# Designing a minibinder against a TubC docking domain protein

A cysteine, the only one in the site, sits on a strand of the TubC N-terminal docking domain-containing protein from Pseudomonadota. Around it, strands and a helix offer both nonpolar and charged side chains to a 74-residue minibinder. Nothing here has been assayed: the structures and all effects on binding are computed.

Target sequence: MKKMGFSITTAEGHFLTRCELKQEGQGIYLDTSFEKNVVKSVTVPKLKQLAEIKQKLEAAHPEVKLWAVELFKDQGKAFCRSATSDAPPWFKTQHERNGRLYSVQ

Starting binder: MDEEFERLLARIRSEELKRVLRRIFGSGRPVIIEIFPRYRVGGRVSVRIKILSKEEAKREIAELLDIVEAARRR

Predicted complex (target, then binder):
Amino acid sequence: MKKMGFSITTAEGHFLTRCELKQEGQGIYLDTSFEKNVVKSVTVPKLKQLAEIKQKLEAAHPEVKLWAVELFKDQGKAFCRSATSDAPPWFKTQHERNGRLYSVQ
Amino acid sequence: MDEEFERLLARIRSEELKRVLRRIFGSGRPVIIEIFPRYRVGGRVSVRIKILSKEEAKREIAELLDIVEAARRR
């Protein structure tokens, strides 16, 4: 099983795939995409680095709850575990919610 | 010449964004920065409008670029 790094996910099971600085009208925007395709997920090697990104994204959009996960790949399949004290809500069992690996589709 | 500002511009890939920033920073008016995340399908958009001094805006843009650059490493 190979580590892919840390990523950010939503309540709906989408992963951060794009984060770009854009201009629109008179404003400057942080344009963020979340997609279900985990293969395209943005990953970073250190949890502290990801936590800073998560904190800043949540501050920018306070109605969006995000979770940090650690991603793994094994034989073409993706797995994850929570990197925050609470698990993402799409973890279905107590076993998965206790930081064990969750199979990502 | 504002060396800090030019270093920020060097970190930006979009030439259009660079032109807009040079125009905004060259004016005597405050800089307004809106920050919003976006979901992929039917995504929610929220806008946080900040009225910032040019020095505050440089710091804010630097923080946003830190996020963007970290996200590009995949």
């Amino acid at each position: 099983m190979k580590k892919m790094g840390f990523s950010i996910t939503t309540a709906e099971g989408h992963f951060l795939t794009r984060c770009e600085l854009k201009q629109e009208g008179q404003g400057i925007y942080l344009d963020t995409s979340f997609e279900k395709n985990v293969v395209k997920s943005v990953t970073v090697p250190k949890l502290k680095q990801l936590a800073e990104i998560k904190q800043k994204l949540e501050a920018a959009h306070p109605e969006v709850k995000l979770w940090a996960v650690e991603l793994f790949k094994d034989q073409g399949k993706a797995f994850c575990r929570s990197a925050t004290s609470d698990a993402p809500p799409w973890f279905k069992t107590q076993h998965e919610r206790n930081g064990r690996l969750y199979s990502v589709q | 010449m504002d060396e800090e500002f030019e270093r920020l511009l060097a970190r930006i890939r979009s030439e259009e964004l660079k032109r807009v920033l040079r125009r905004i920073f060259g004016s005597g008016r405050p800089v307004i920065i809106e920050i919003f995340p976006r979901y992929r399908v039917g995504g929610r958009v929220s806008v946080r409008i900040k009225i910032l001094s040019k020095e505050e805006a440089k710091r804010e843009i630097a923080e946003l670029l830190d996020i963007v650059e970290a996200a590009r490493r995949r």

The binder lays its strand 1 along the target strand running from I28 to F34, with its helices 2 and 3 touching nearby. Each mutant is made from, and compared with, the incumbent, the best design so far. Mutations are always in the binder, and target residues are marked as such.

## The paired strands and their flanks

What does V20Y+Y39L+R48K do? It is predicted to be beneficial and becomes the incumbent. In helix 2, V20 touched only target Q23, whereas Y20 also reaches target I28 and Q26, hydrogen bonding to the Q26 backbone. On strand 1, L39 keeps target F34 but gives up T10 and V64, and loop residue 48 shifts from target P62 to A60. The tyrosine's reach may help, but no mutation can be credited separately.

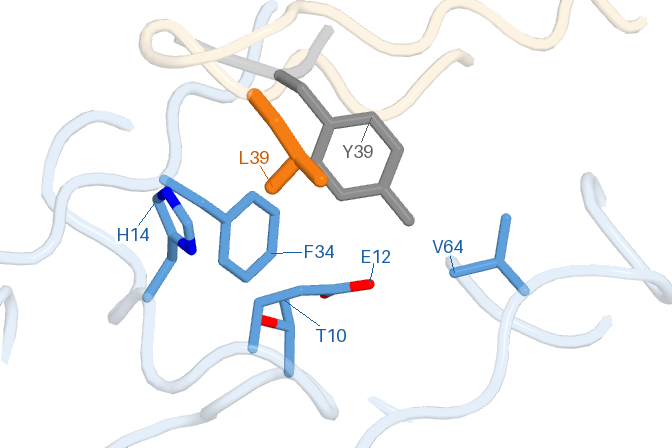
Y39L near target T10, F34 and V64, with the old side chain gray, the new one orange and target residues blue. These views use one predicted model apiece and draw its polar contacts as dashes; the text follows the consensus of the predictions, so the two can differ.

How does L39N fare on strand 1? Predicted affinity falls. Leucine rests against target F34, which asparagine hardly reaches, and binder R40 loses its backbone hydrogen bond to that residue. A polar amide is probably a poor partner for the aromatic ring.

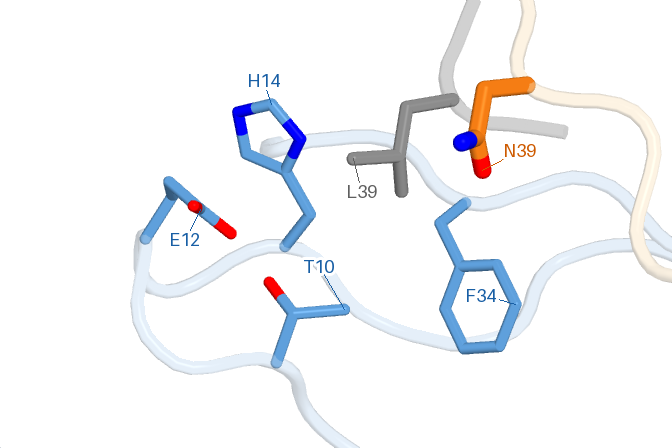
L39N beside target T10, E12, H14 and F34.

What follows from Y20L+I35V+R40Y? The predicted effect is negative. L20 retains target Q23 but loses I28 and Q26, including the hydrogen bond, which leucine's side chain cannot make. On strand 1, V35 only grazes target I28, while Y40 keeps the backbone bond to target F34 and adds T32. Losing Y20 is a plausible but unisolated cause.

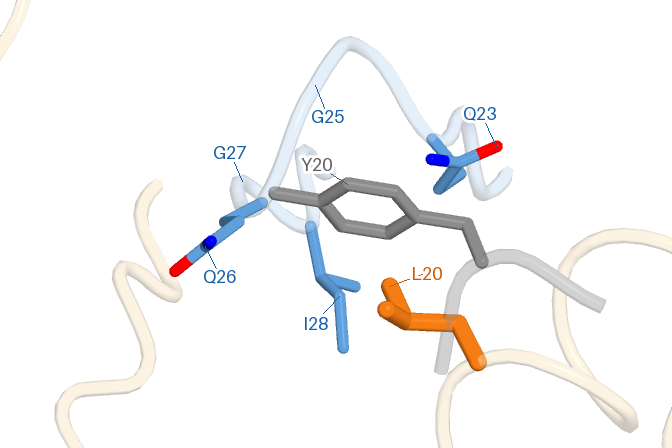
Y20L near target Q23, Q26 and I28.

And R44P, in strand 2? It is predicted to be harmful. Arginine forms a salt bridge with target E12, whereas proline makes no lasting contact, and binder V41 and S46 lose packing too. Both the missing charge and proline's poor fit in strands could contribute.

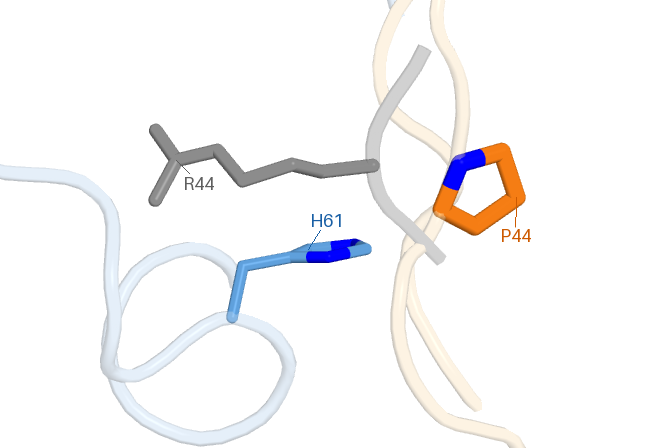
R44P with target H61, the old binder laid onto the new pose.

## Around the target's helix

What happens with A70I in binder helix 3? Predicted affinity rises, and the mutation is carried forward. Alanine only skims the target, but isoleucine settles against target Q49, E52 and I53. The larger nonpolar side chain seems to fill space that alanine leaves open.

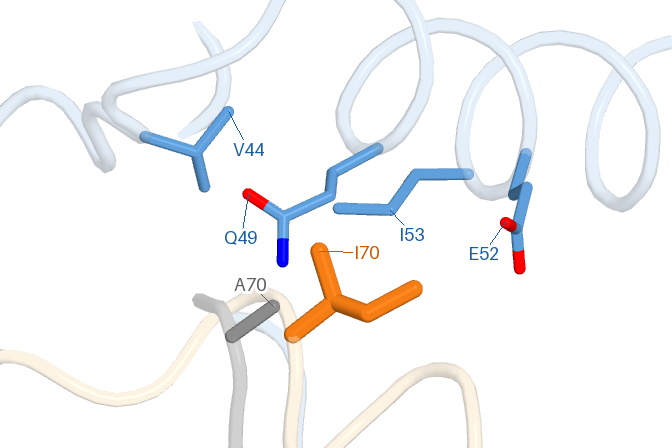
A70I among target V44, Q49, E52 and I53.

Back on strand 1, what does L39R do? It is predicted to be deleterious. Leucine now contacts target F34, H61 and V64, while arginine merely brushes F34. Together with L39N, this suggests that the pocket prefers a nonpolar occupant.

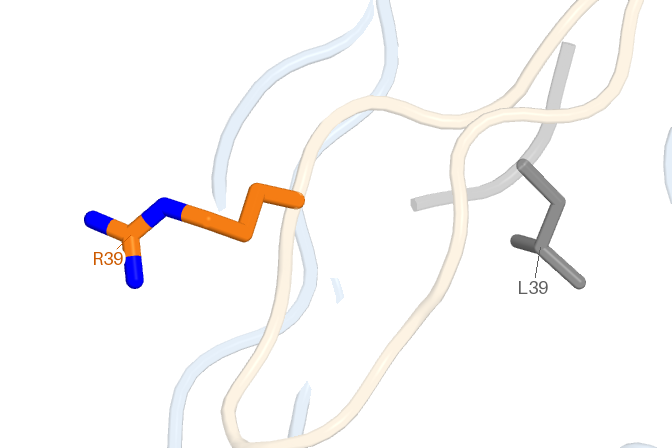
L39R, with the old binder laid onto the new pose and no target residue close enough to draw.

How does E63Y affect binder helix 3? Predicted affinity falls. Tyrosine lies against target K56 but cannot replace glutamate's salt bridge to it, and the bridge from binder E60 disappears as well. This lysine appears better served by an opposite charge than by a ring.

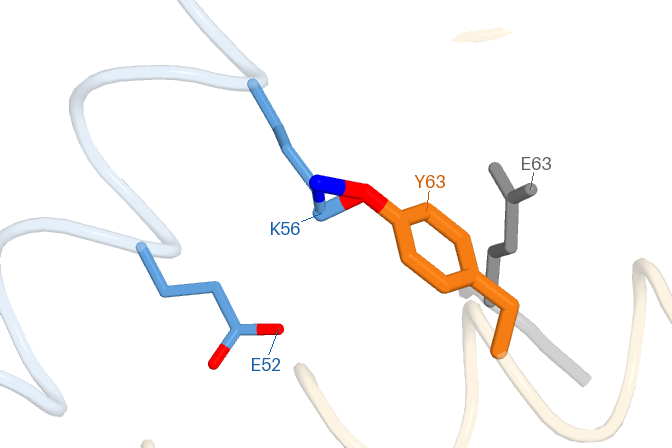
E63Y next to target E52 and K56.

What comes of S46H+I67V+R74Q? The combination is predicted to be neutral, so the incumbent stays. On strand 2, H46 gives up serine's hydrogen bond to target H61, keeps the one to target E63, and packs against both residues and target V64. In helix 3, the shorter V67 loses target E52. Neither residue at terminal position 74 holds a contact.

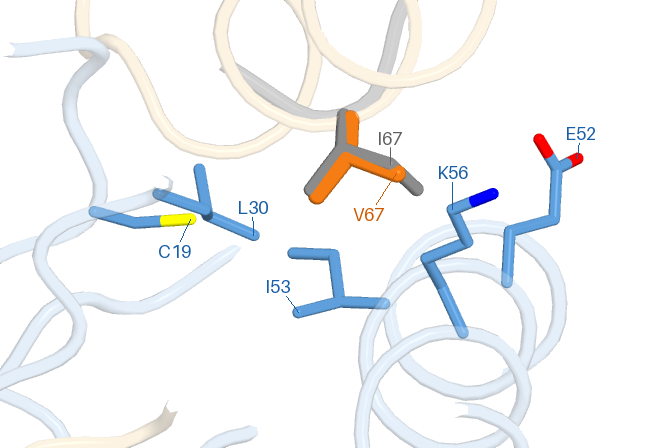
I67V among target C19, L30, E52, I53 and K56.

What about S46H alone? It is predicted to be strongly beneficial and yields the new incumbent. Histidine leaves target H61 but hydrogen bonds to target E63 and packs against it and target V64. Its ring probably helps by adding surface while keeping a polar bond. Binder R38 also gains a salt bridge to target D31. By inference, I67V, R74Q or both offset this benefit in the previous mutant.

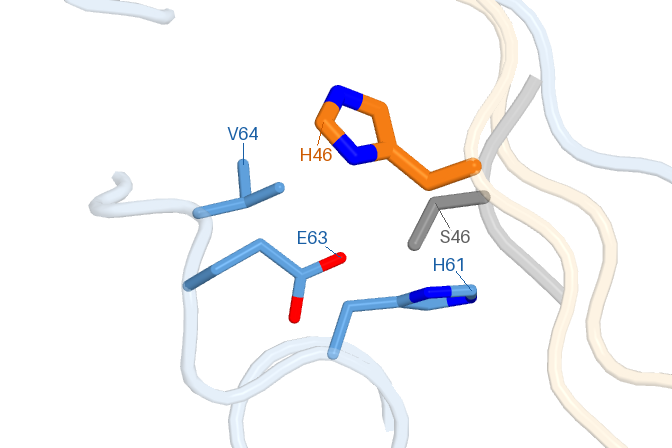
S46H with target H61, E63 and V64.

## The ends of strand 1 and the tip of helix 3

What does G42I+A71V+R74L bring? Predicted affinity falls sharply. V71 and L74 add packing around target V42 and V44, but in the loop after strand 1, I42 trades glycine's backbone hydrogen bond to target F34 for contact with target H14. The loop may need glycine's flexibility, though the mutations are not tested apart.

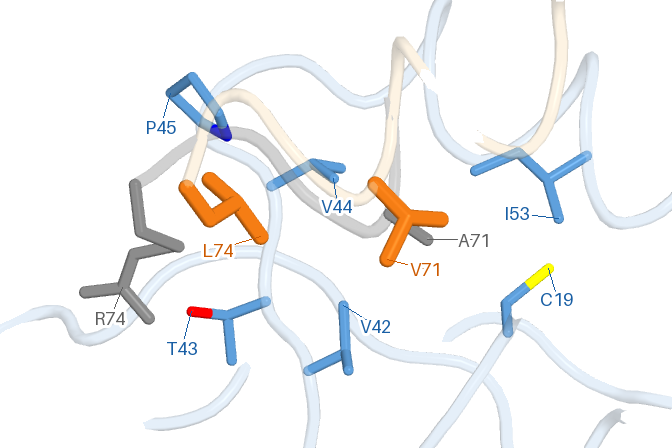
A71V and R74L near target C19, V42, V44 and I53.

How does E34V play out on strand 1? The predicted effect is strongly negative. The backbone hydrogen bond to target I28 is lost at positions 34 and 36 and appears at binder I35 instead. This suggests disturbed strand pairing, but the contacts do not explain why valine, normally comfortable in strands, would cause it.

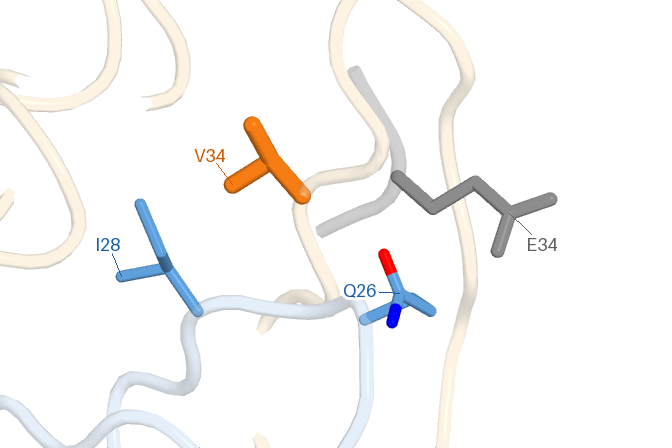
E34V beside target Q26 and I28.

## The face of binder helix 3

What does L64M change? It is predicted to be harmless but no improvement, so leucine stays. Methionine keeps the contacts with target L21 and L30 and lets go of K56. A similarly sized nonpolar side chain evidently does much the same job.

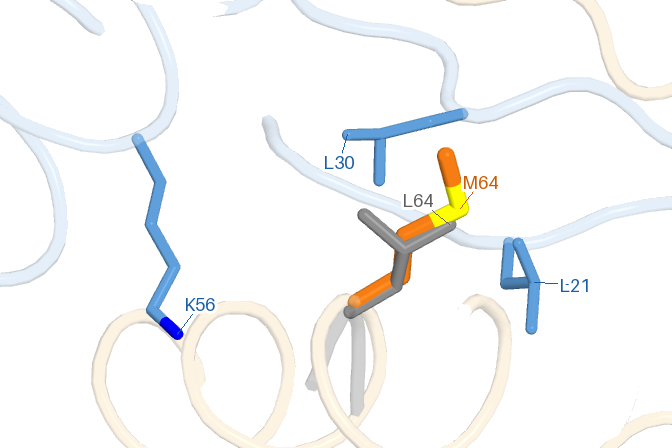
L64M with target L21, L30 and K56.

What is the effect of V68E? It is predicted to be highly deleterious. Valine sits against target C19 and E20. Glutamate leaves the cysteine and, despite hydrogen bonding to the target L21 backbone, puts a negative charge beside target E20. Lost nonpolar cover and repulsion are both plausible costs.

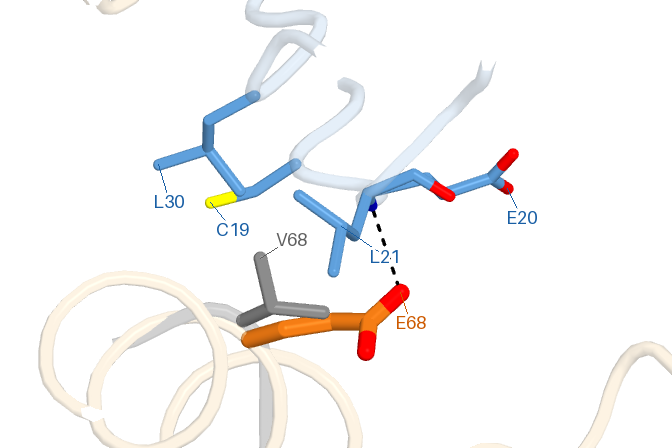
V68E near target C19, E20, L21 and L30.

And E60M? Predicted affinity falls steeply. Glutamate's salt bridge to target K56 vanishes, and methionine finds no lasting partner. Binder F36 also loses a backbone bond to target I28. As with E63Y, removing an acid near the lysine appears costly.

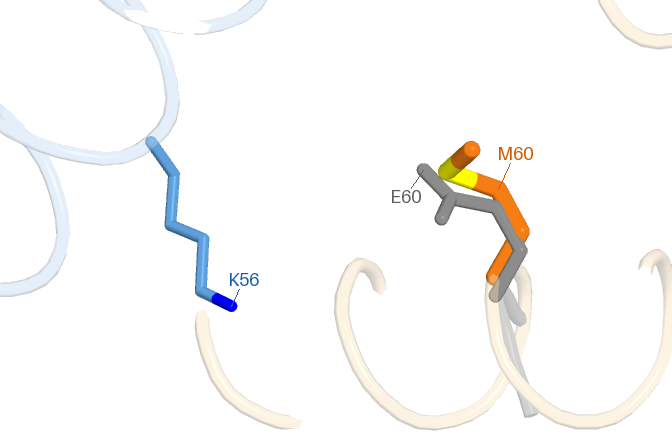
E60M with target K56.

How does V68T compare with the incumbent? It is predicted to be very harmful. Threonine has nearly valine's shape, yet keeps only target E20 and loses C19. As with V68E, the distant bridge between binder R38 and target D31 also goes. Since threonine is uncharged, polarity is a likelier shared cause than repulsion.

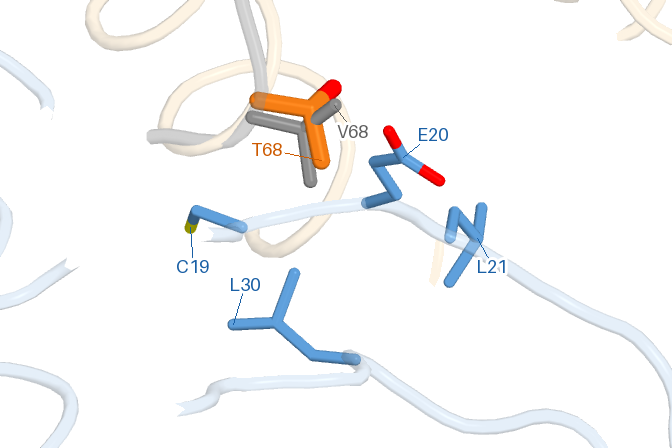
V68T near target C19, E20, L21 and L30.

## The middle of strand 1 and the helical contacts

What results from R38E+I67V+V68T? The predicted effect is large and negative. E38 retains its backbone pairing but loses arginine's salt bridges to target E24 and D31, and now faces D31 with a like charge. V67 loses target C19 and E52, while T68 here keeps valine's contacts. The charge reversal looks unfavorable, but V68T alone already carries a large predicted cost.

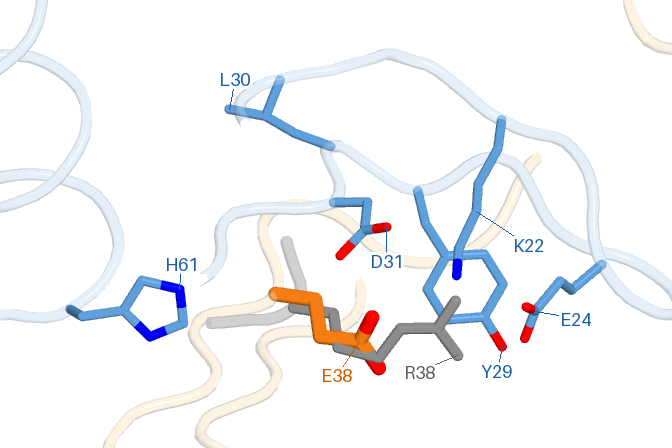
R38E among target K22, E24, Y29 and D31.

What does L17E+F36H+I67Q do? Predicted affinity falls a long way. In helix 2, E17 loses target L21 while gaining a hydrogen bond to the target Q23 backbone. H36 keeps its strand pairing and target Y29 but loses G27. Q67 gives up target C19 and E52 and bonds to the target I53 backbone. The new hydrogen bonds may not repay the loss of nonpolar side chains, though the blame cannot be divided.

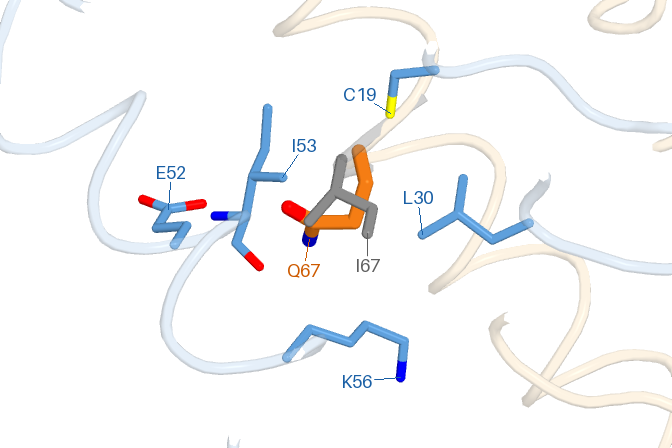
I67Q among target C19, L30, E52, I53 and K56.

How does L21M+F36M+L39I fare? It is predicted to be strongly deleterious. In helix 2, binder residue 21 hardly meets target I28 before or after. M36 loses target G27, and its backbone partners shift from target I28 and L30 to L30 and T32. I39 only grazes target E12 and F34, where leucine packed against T32, F34 and H61. All these side chains are nonpolar, so shape probably matters too, although no mutation is isolated.

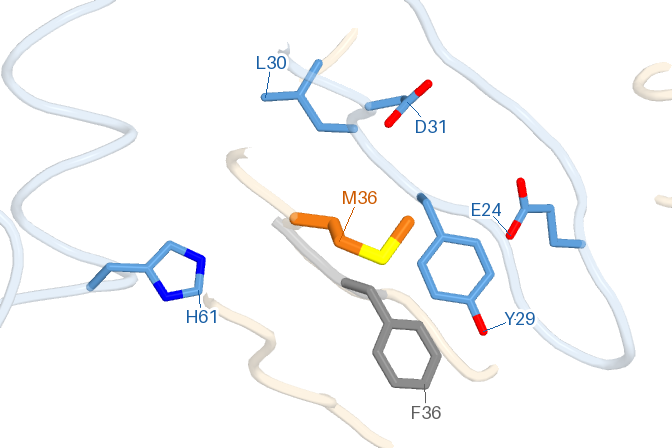
F36M near target Y29, L30 and D31, the old binder laid onto the new pose.

## What this target wants

The best design carries V20Y+Y39L+S46H+R48K+A70I. Its predicted affinity is far above that of the start, and its modelled interface is confident.

Final binder: MDEEFERLLARIRSEELKRYLRRIFGSGRPVIIEIFPRLRVGGRVHVKIKILSKEEAKREIAELLDIVEIARRR

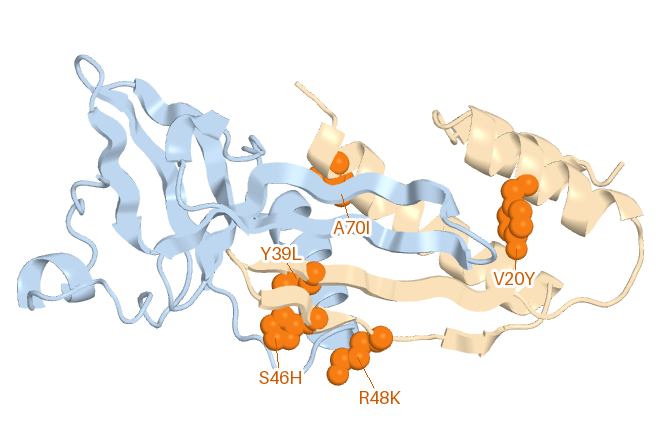
The final complex, with the target pale blue, the binder pale orange and side chains that differ from the start as orange spheres.

The predictions favor a binder strand paired along target I28 to F34, through the backbones of binder E34, F36, R38, R40 and G42. They favor leucine at 39 against target F34, and histidine at 46 beside target E63 and V64, the largest predicted gain from a single mutation.

On binder helix 3, they favor nonpolar side chains: leucine or methionine at 64, valine at 68 against target C19, and isoleucine at 70 against the target's helix. Charges should be complementary, with binder E60 and E63 facing target K56 and binder R44 facing target E12. Binder L17, Y20, F36, R38, G42 and I67 also look worth keeping, though that evidence comes only from combined mutations.

The predictions argue against polar or charged residues at 39 and 68, proline at 44, valine at 34, and trading salt bridges for uncharged bulk.